# Varying a minibinder against a Streptomyces anti-sigma factor antagonist

The target is an anti-sigma factor antagonist from Streptomyces.

Target sequence: MDGEMAVRQEHGALVVAATGPLDIDNVAPLGETLQKAAEDGVARVVVDLSAVTFADSSTVNVLIQAHDALGPALRLAAPSAVLARLFTLTGLDTVLPLYESVAEALDAEPPAPLGAEDGEREG

Starting binder sequence: NLLAAFIAVFKSDGPDEALRGFIREARRIYNALTDPEDKELLKMFALDFIALLREEIKRRKAAQ

A model of the two together, with the target as the first chain:
């Protein structure tokens, strides 16, 4: 079971990569991981959906609960076309940031100090 | 929107009425859609959501 979800940290963001079909039988670990990230105050959490072959309403519920806990820190990346359309139809994409790739989700991080204030040093 | 109606069941003092509200909202959205593929996708997920919401309502009633 553990091979169906992998968690890594990437430059200050937590990336949670789910694999295979997600349903009520296996989505609880994803929910627990996201809730723990909220308790830890993680500023950016990306759920990588690229290896997810199926997601049902229990999975959407887990993501909604995670959004309630993480707020703008939670980002979704790389959903299938069918899943992305569902998010649009239900309005989930207006609440949760949805990206085509993990790289895009990571790029959407809050402004980095180095990029926004480069040149603060003379010389 | 349908997400707001879904969440309302978890937070409502009257979860049975909130579930009826979810169903009403799902039907409203379904009837407004014109793409048959979108209508079918919405219908399938609405039915899954209803099953989930009924389980949640059972859980809340058992906790009282």
């Amino acid at each position: 079971m553990d091979g169906e979800m992998a968690v890594r940290q990437e430059h200050g963001a937590l990336v949670v990569a789910a694999t295979g079909p997600l349903d009520i039988d296996n989505v609880a670990p994803l929910g627990e991981t996201l809730q723990k990230a909220a308790e830890d105050g993680v500023a950016r959490v990306v759920v990588d959906l690229s290896a997810v072959t199926f997601a049902d309403s229990s999975t959407v519920n887990v993501l909604i609960q995670a959004h309630d806990a993480l707020g703008p820190a939670l980002r979704l990346a790389a959903p299938s076309a069918v899943l992305a359309r569902l998010f649009t139809l239900t309005g989930l994409d207006t609440v949760l940031p949805l990206y085509e790739s993990v790289a895009e989700a990571l790029d959407a991080e809050p402004p980095a100090p180095l990029g926004a204030e480069d040149g603060e040093r003379e010389g | 929107n349908l997400l707001a109606a879904f969440i309302a069941v978890f937070k409502s003092d009257g979860p049975d009425e909130a579930l009826r509200g979810f169903i009403r909202e799902a039907r409203r959205i379904y009837n407004a859609l014109t793409d048959p593929e979108d209508k079918e996708l919405l219908k399938m997920f609405a039915l899954d959501f209803i099953a989930l919401l009924r389980e949640e309502i059972k859980r809340r009633k058992a906790a009282q």

All structures and binding effects described here are computed predictions, not measurements.

## 1. F10L/D38F

The predicted verdict on F10L/D38F is reduced binding. In the starting binder, our first template, D38 on helix 3 forms a salt bridge with target R85 and rests against L89, while F10 on helix 1 only grazes target N61 and Q65. The mutant cannot be placed reliably on the target. Losing the charge pair is a plausible cause, though neither mutation is tested alone. The template stays.

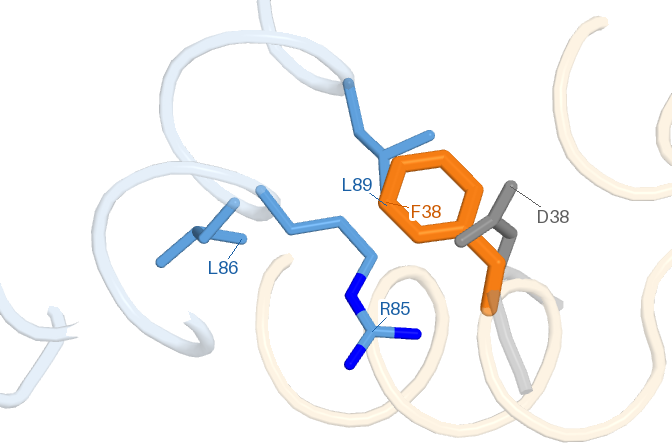
D38F, laid onto the template's pose near target R85, L86 and L89, with the old side chain gray, the new one orange and target residues blue. Dashes in these pictures mark polar contacts in a single prediction; some don't hold up in repeat predictions, and the text doesn't count them.

## 2. F45R/F49M

My prediction is that F45R/F49M weakens binding. Both phenylalanines extend from helix 3 to target S57 and V60, and F45 also reaches L86. The mutant's contacts are uncertain, but placing a charged arginine against valine and leucine is likely to be costly. The pair is not kept.

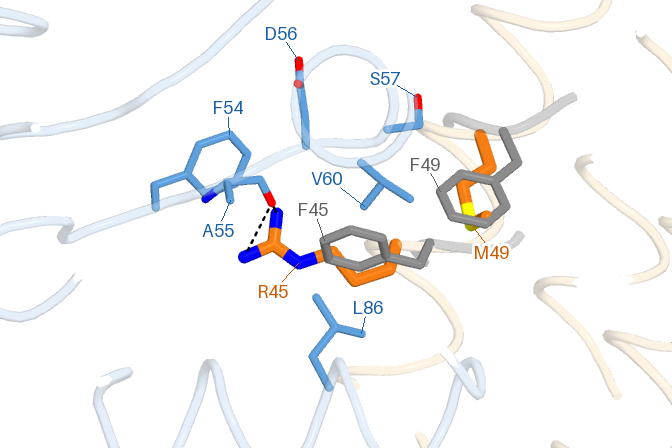
F45R/F49M with target F54, A55, D56, S57, V60 and L86.

## 3. F45V

For the F45V mutant, the computed affinity holds roughly steady. The shorter valine still touches target L86 but no longer reaches S57 or V60. Elsewhere, binder L3 gains contact with target G91 and binder F49 with target T90, while binder D38 loses target L89. These gains may offset the losses. The template keeps F45.

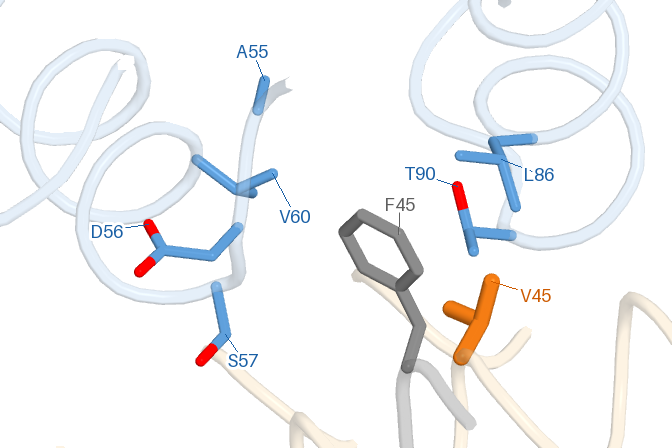
F45V with target A55, D56, S57, V60, L86 and T90.

## 4. F49M

Carrying F49M, the binder is predicted to hold the target more strongly than the template does. Methionine keeps the contact with target S57 and gives up V60. At the start of the chain, binder N1 now meets target G91 and hydrogen-bonds to T94. A flexible side chain in place of a rigid ring may let the whole binder settle differently. The result also points to F45R as the liability in mutant 2. F49M joins the template.

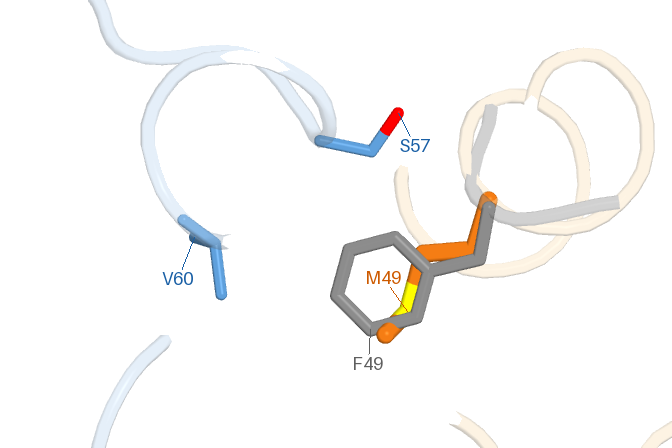
F49M beside target S57 and V60.

## 5. L41I/F45P

Mutant L41I/F45P is modelled as a severely compromised binder. In the template, L41 lies against target R85, L86 and L89, and F45 spans target D56, S57, V60, L86 and T90. No dependable bound structure emerges for the mutant. Proline lacks the backbone NH that a helix uses for hydrogen bonding, so it probably distorts helix 3, although L41I may contribute too. Both are dropped.

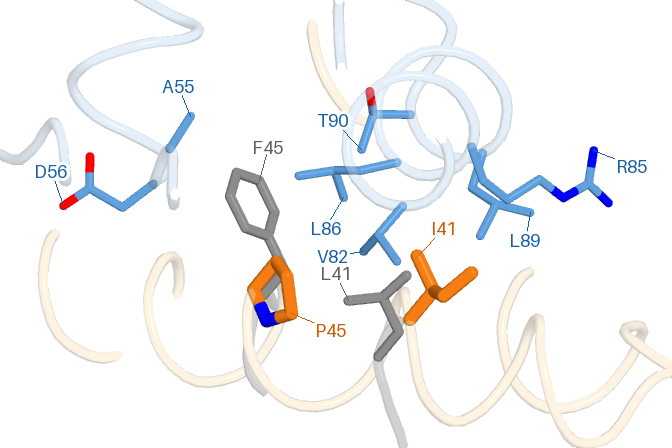
L41I/F45P with target A55, D56, V82, R85, L86, L89 and T90.

## 6. L3I

The computed verdict on L3I is greatly improved binding. On helix 1, L3 sits against target I64, G91, L92 and V95, with a hydrogen bond between its backbone and that of target T90. Isoleucine keeps all of this and also presses against T90, while binder L41 gains contact with target V82. The two side chains are isomers, so shape is the likely explanation: branching nearer the backbone seems to suit this largely nonpolar patch. L3I is carried forward.

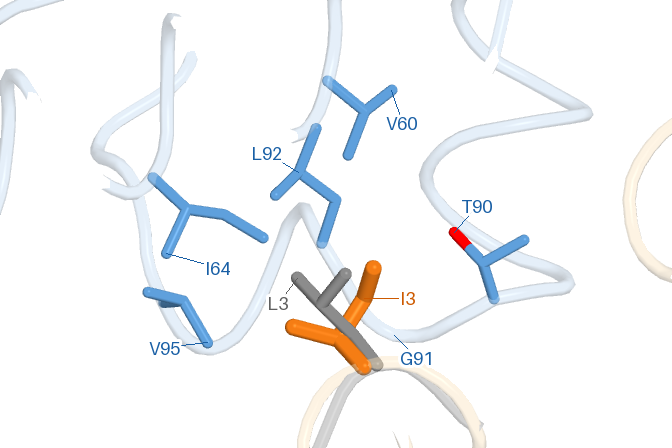
L3I among target V60, I64, T90, G91, L92 and V95.

## 7. N1S/F10Q

I expect that N1S/F10Q strengthens binding. At the binder's N-terminus, serine loses the hydrogen bond to target T94 and only brushes T90 and G91. On helix 1, Q10 hydrogen-bonds to target N61, which F10 scarcely reached. An amide is a natural partner for asparagine and may explain the gain, but the effects of the two mutations cannot be separated. Both enter the template.

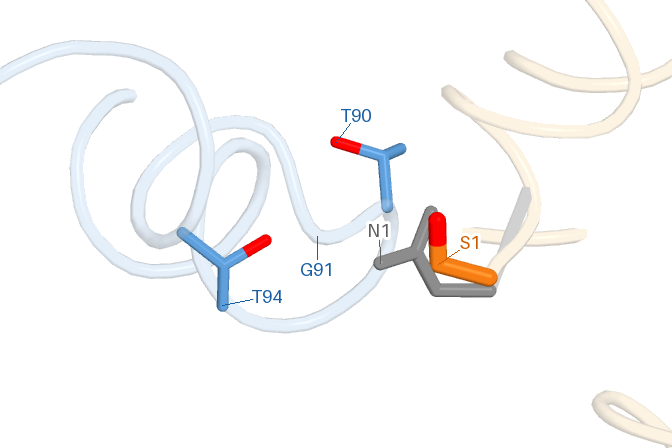
N1S near target T90, G91 and T94.

## 8. I3Q/D38N

For the I3Q/D38N mutant, the predicted affinity declines sharply. Binder Q3 retains the backbone hydrogen bond to target T90 and touches T90, G91 and V95, but loses the hydrophobic I64 and L92. Binder N38 still lies against target R85 and L89 but, being neutral, cannot form the salt bridge. Either loss could matter, and the template is unchanged.

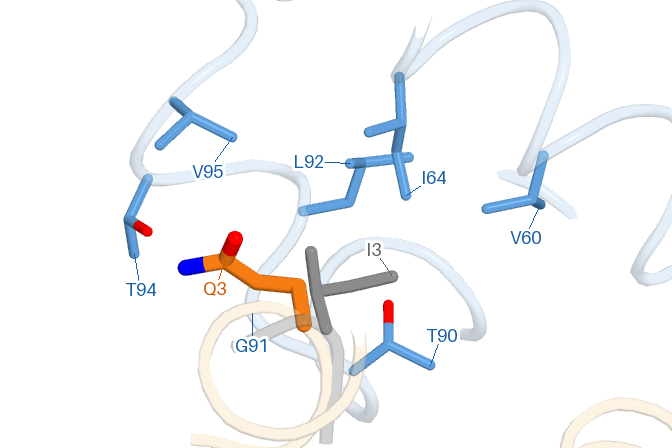
I3Q among target V60, I64, T90, G91, L92, T94 and V95.

## 9. D48N

With D48N, the binder forms a weaker modelled interaction than the template does. On helix 3, D48 nestles against target S57. Its side chain hydrogen-bonds to the serine's backbone and hydroxyl, and its own backbone bonds to the serine as well. It also sits near the like-charged target D56.

Asparagine removes that repulsion and keeps the hydrogen bonds, losing only the close packing with S57, so the contacts do not fully explain the decline. A charged carboxylate may accept stronger hydrogen bonds than an amide. D48 stays.

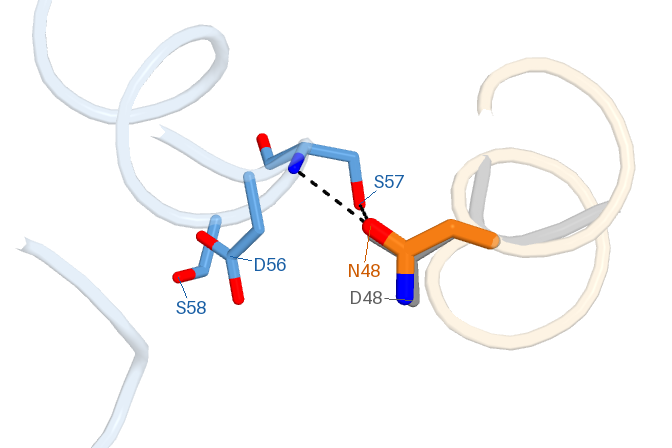
D48N with target D56, S57 and S58, the old binder laid onto the new pose.

## 10. I29E/M49V

Mutant I29E/M49V is predicted to be a compromised binder. Position 29, on helix 2, only skims target L89 before and after. V49 touches target S57 as methionine did, but binder F45 loses contact with target D56. The contacts change too little to settle the cause. Valine's poor helix propensity and a new charge near a leucine are both candidates. Neither mutation is kept.

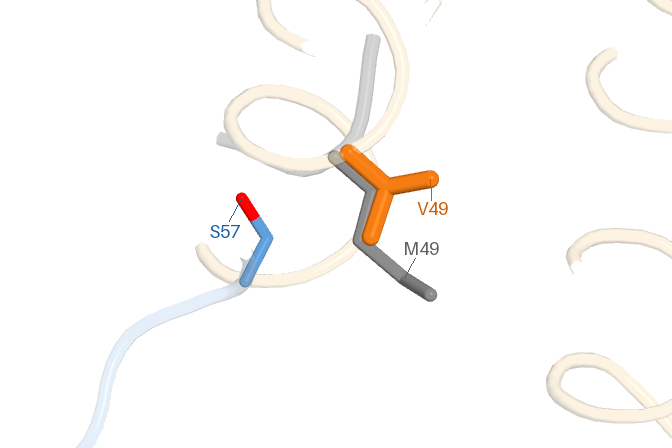
M49V beside target S57.

## 11. F45V/M49L

The modelled verdict on F45V/M49L is greatly reduced binding. V45 retains target L86 but gives up D56, S57, V60 and T90, while L49 still meets S57. Along the same helix, binder L41 loses target R85 and binder L52 loses target S58.

F45V makes little difference in mutant 3, where position 49 is phenylalanine. Perhaps that large neighbor compensates for a small residue at 45 in a way leucine cannot, though the templates also differ elsewhere. The template keeps F45 and M49.

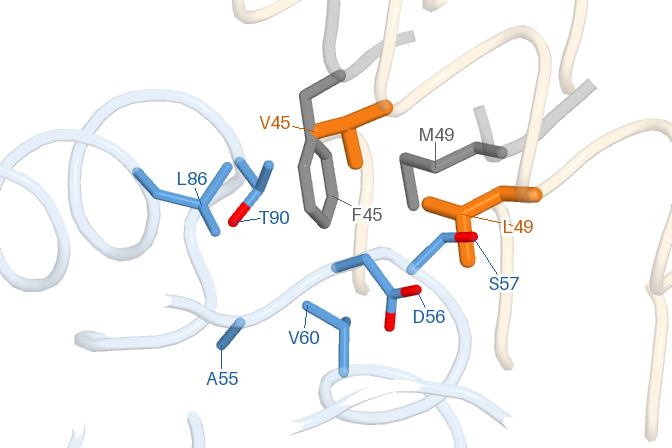
F45V/M49L with target A55, D56, S57, V60, L86 and T90.

## 12. D48H

My prediction is that D48H weakens binding severely. Histidine remains against target S57, but the hydrogen bonds to it disappear. The bulkier ring probably cannot reproduce the geometry of aspartate, and relief from the charge of target D56 does not appear to compensate. The mutation is dropped.

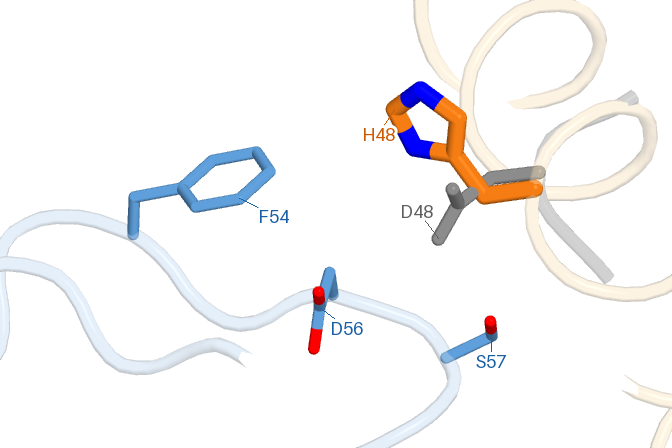
D48H near target F54, D56 and S57.

## 13. D48S

For the D48S mutant, the computed affinity declines. Serine preserves part of the hydrogen bonding with target S57, but loses the bond to its backbone and the close packing, probably because it is too short. Across this position, the residues that retain hydrogen bonds, asparagine and serine, cost less than histidine. Neither matches D48, which remains in the template.

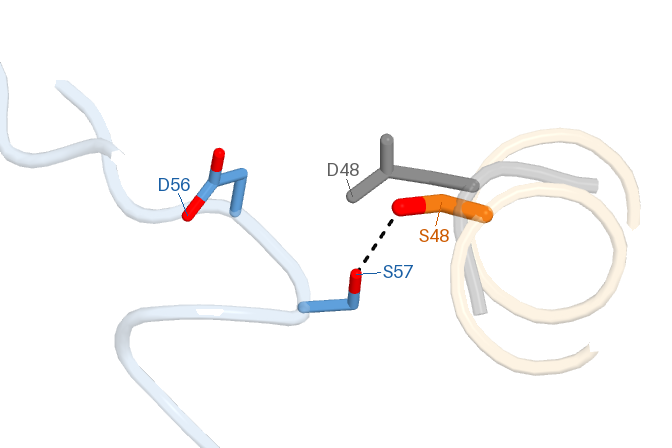
D48S beside target D56 and S57.

## 14. S1T/L2R

Carrying S1T/L2R, the binder is expected to interact far more weakly than the template does. T1, like the serine before it, makes only glancing contact around target T90 and G91. On helix 1, L2 leans on target T90 and shares a backbone hydrogen bond with it, whereas R2 finds no lasting partner. Binder I3 also loses its backbone bond to T90 and its contacts with target I64 and G91. The start of the helix seems to come loose, with arginine the likelier but unproven cause. Both mutations are discarded.

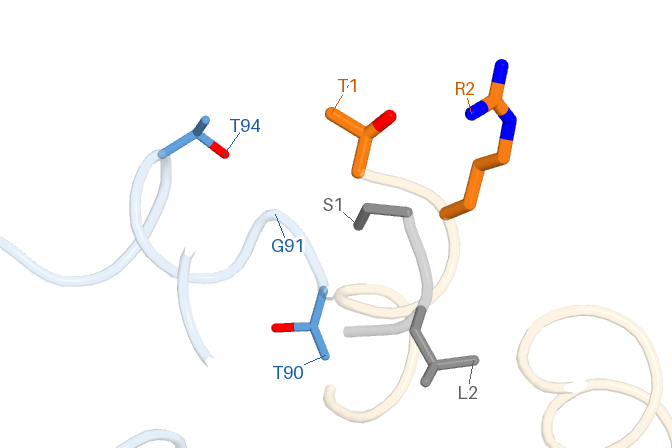
S1T/L2R near target T90, G91 and T94.

## 15. A4R/F45M

Mutant A4R/F45M is modelled as an improved binder. On helix 1, A4 has no persistent contact, but the long arginine reaches the backbone of target T94 and hydrogen-bonds to it. M45 loses target T90 yet still covers D56, S57, V60 and L86, a span that valine does not achieve. The gain could come from the new bond, from methionine's adaptable shape, or from both. The pair joins the template.

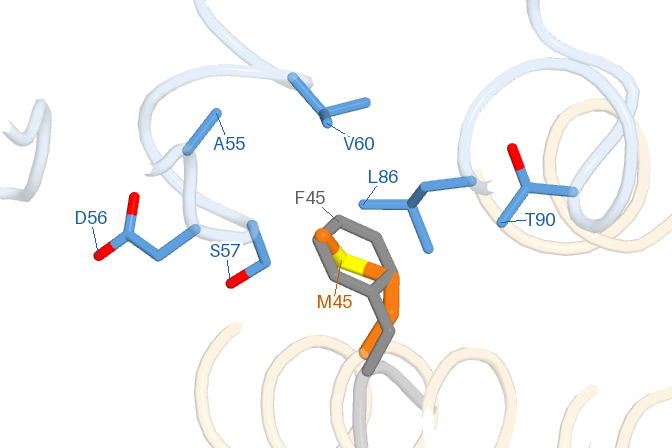
F45M with target A55, D56, S57, V60, L86 and T90.

## 16. K43R/L52F

The predicted verdict on K43R/L52F is essentially unchanged binding. Both positions are on helix 3, where neither lysine nor arginine at 43 consistently engages the target. F52 keeps leucine's contacts with target S57 and S58 and adds N61, while binder M45 loses target V60. The template stays as it is.

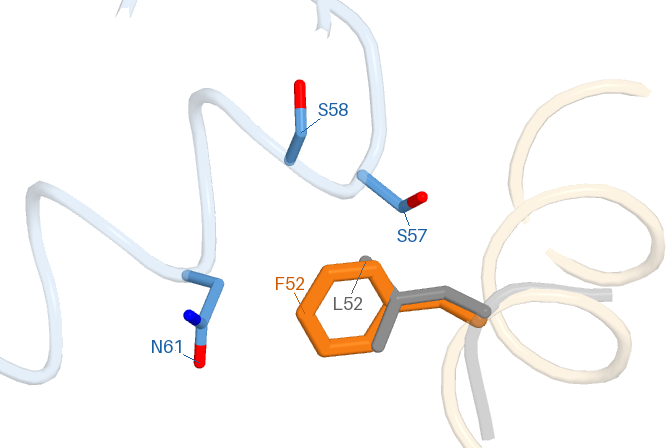
L52F, from the double mutant, with target S57, S58 and N61.

## 17. L52F

I expect that L52F alone leaves binding about the same. The ring again reaches target N61 as well as S57 and S58, this time with no loss at binder M45. That suggests extra hydrophobic bulk is worth little against these polar residues. The template keeps L52.

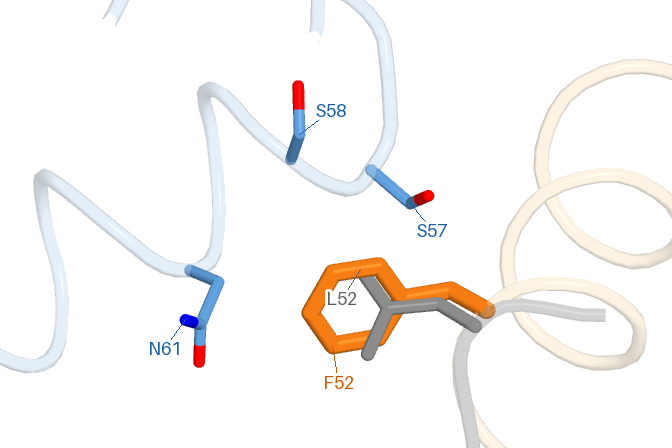
L52F alone with target S57, S58 and N61.

## The best design and what the target wants

The best design carries N1S/L3I/A4R/F10Q/F45M/F49M and is predicted to bind far better than the starting binder.

Final sequence: SLIRAFIAVQKSDGPDEALRGFIREARRIYNALTDPEDKELLKMMALDMIALLREEIKRRKAAQ

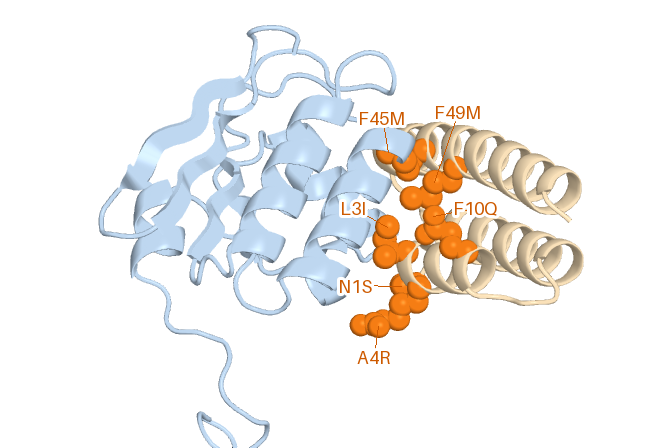
The whole final complex, with the target pale blue, the binder pale orange and the side chains that differ from the start as orange spheres.

On binder helix 1, the predictions favor hydrophobic L2 and I3, whose backbones hydrogen-bond to target T90. Isoleucine at 3, lying against target I64 and L92, gives the largest predicted gain of any single mutation. Binder F6 and I7 also cover target I64, though they are never varied. Around this core, long polar side chains find partners: R4 with the backbone of target T94, and Q10 with target N61. Each is favored only as part of a pair of mutations.

On helix 3, the predictions favor aspartate at 48 for hydrogen bonding to target S57, despite the nearby D56, and methionine over phenylalanine at 49. Position 45 appears best served by a hydrophobic side chain long enough to span target V60 and L86, either methionine or phenylalanine. The best design also retains D38 opposite target R85, along with binder L33, L41 and L42 around target L89. Position 52 accepts leucine or phenylalanine about equally.

The predictions argue directly against asparagine, serine or histidine at 48, and against arginine at 45. Double mutants add less certain warnings against arginine at 2, glutamine at 3, loss of the charge at 38, proline within helix 3, and valine at 45 combined with leucine at 49.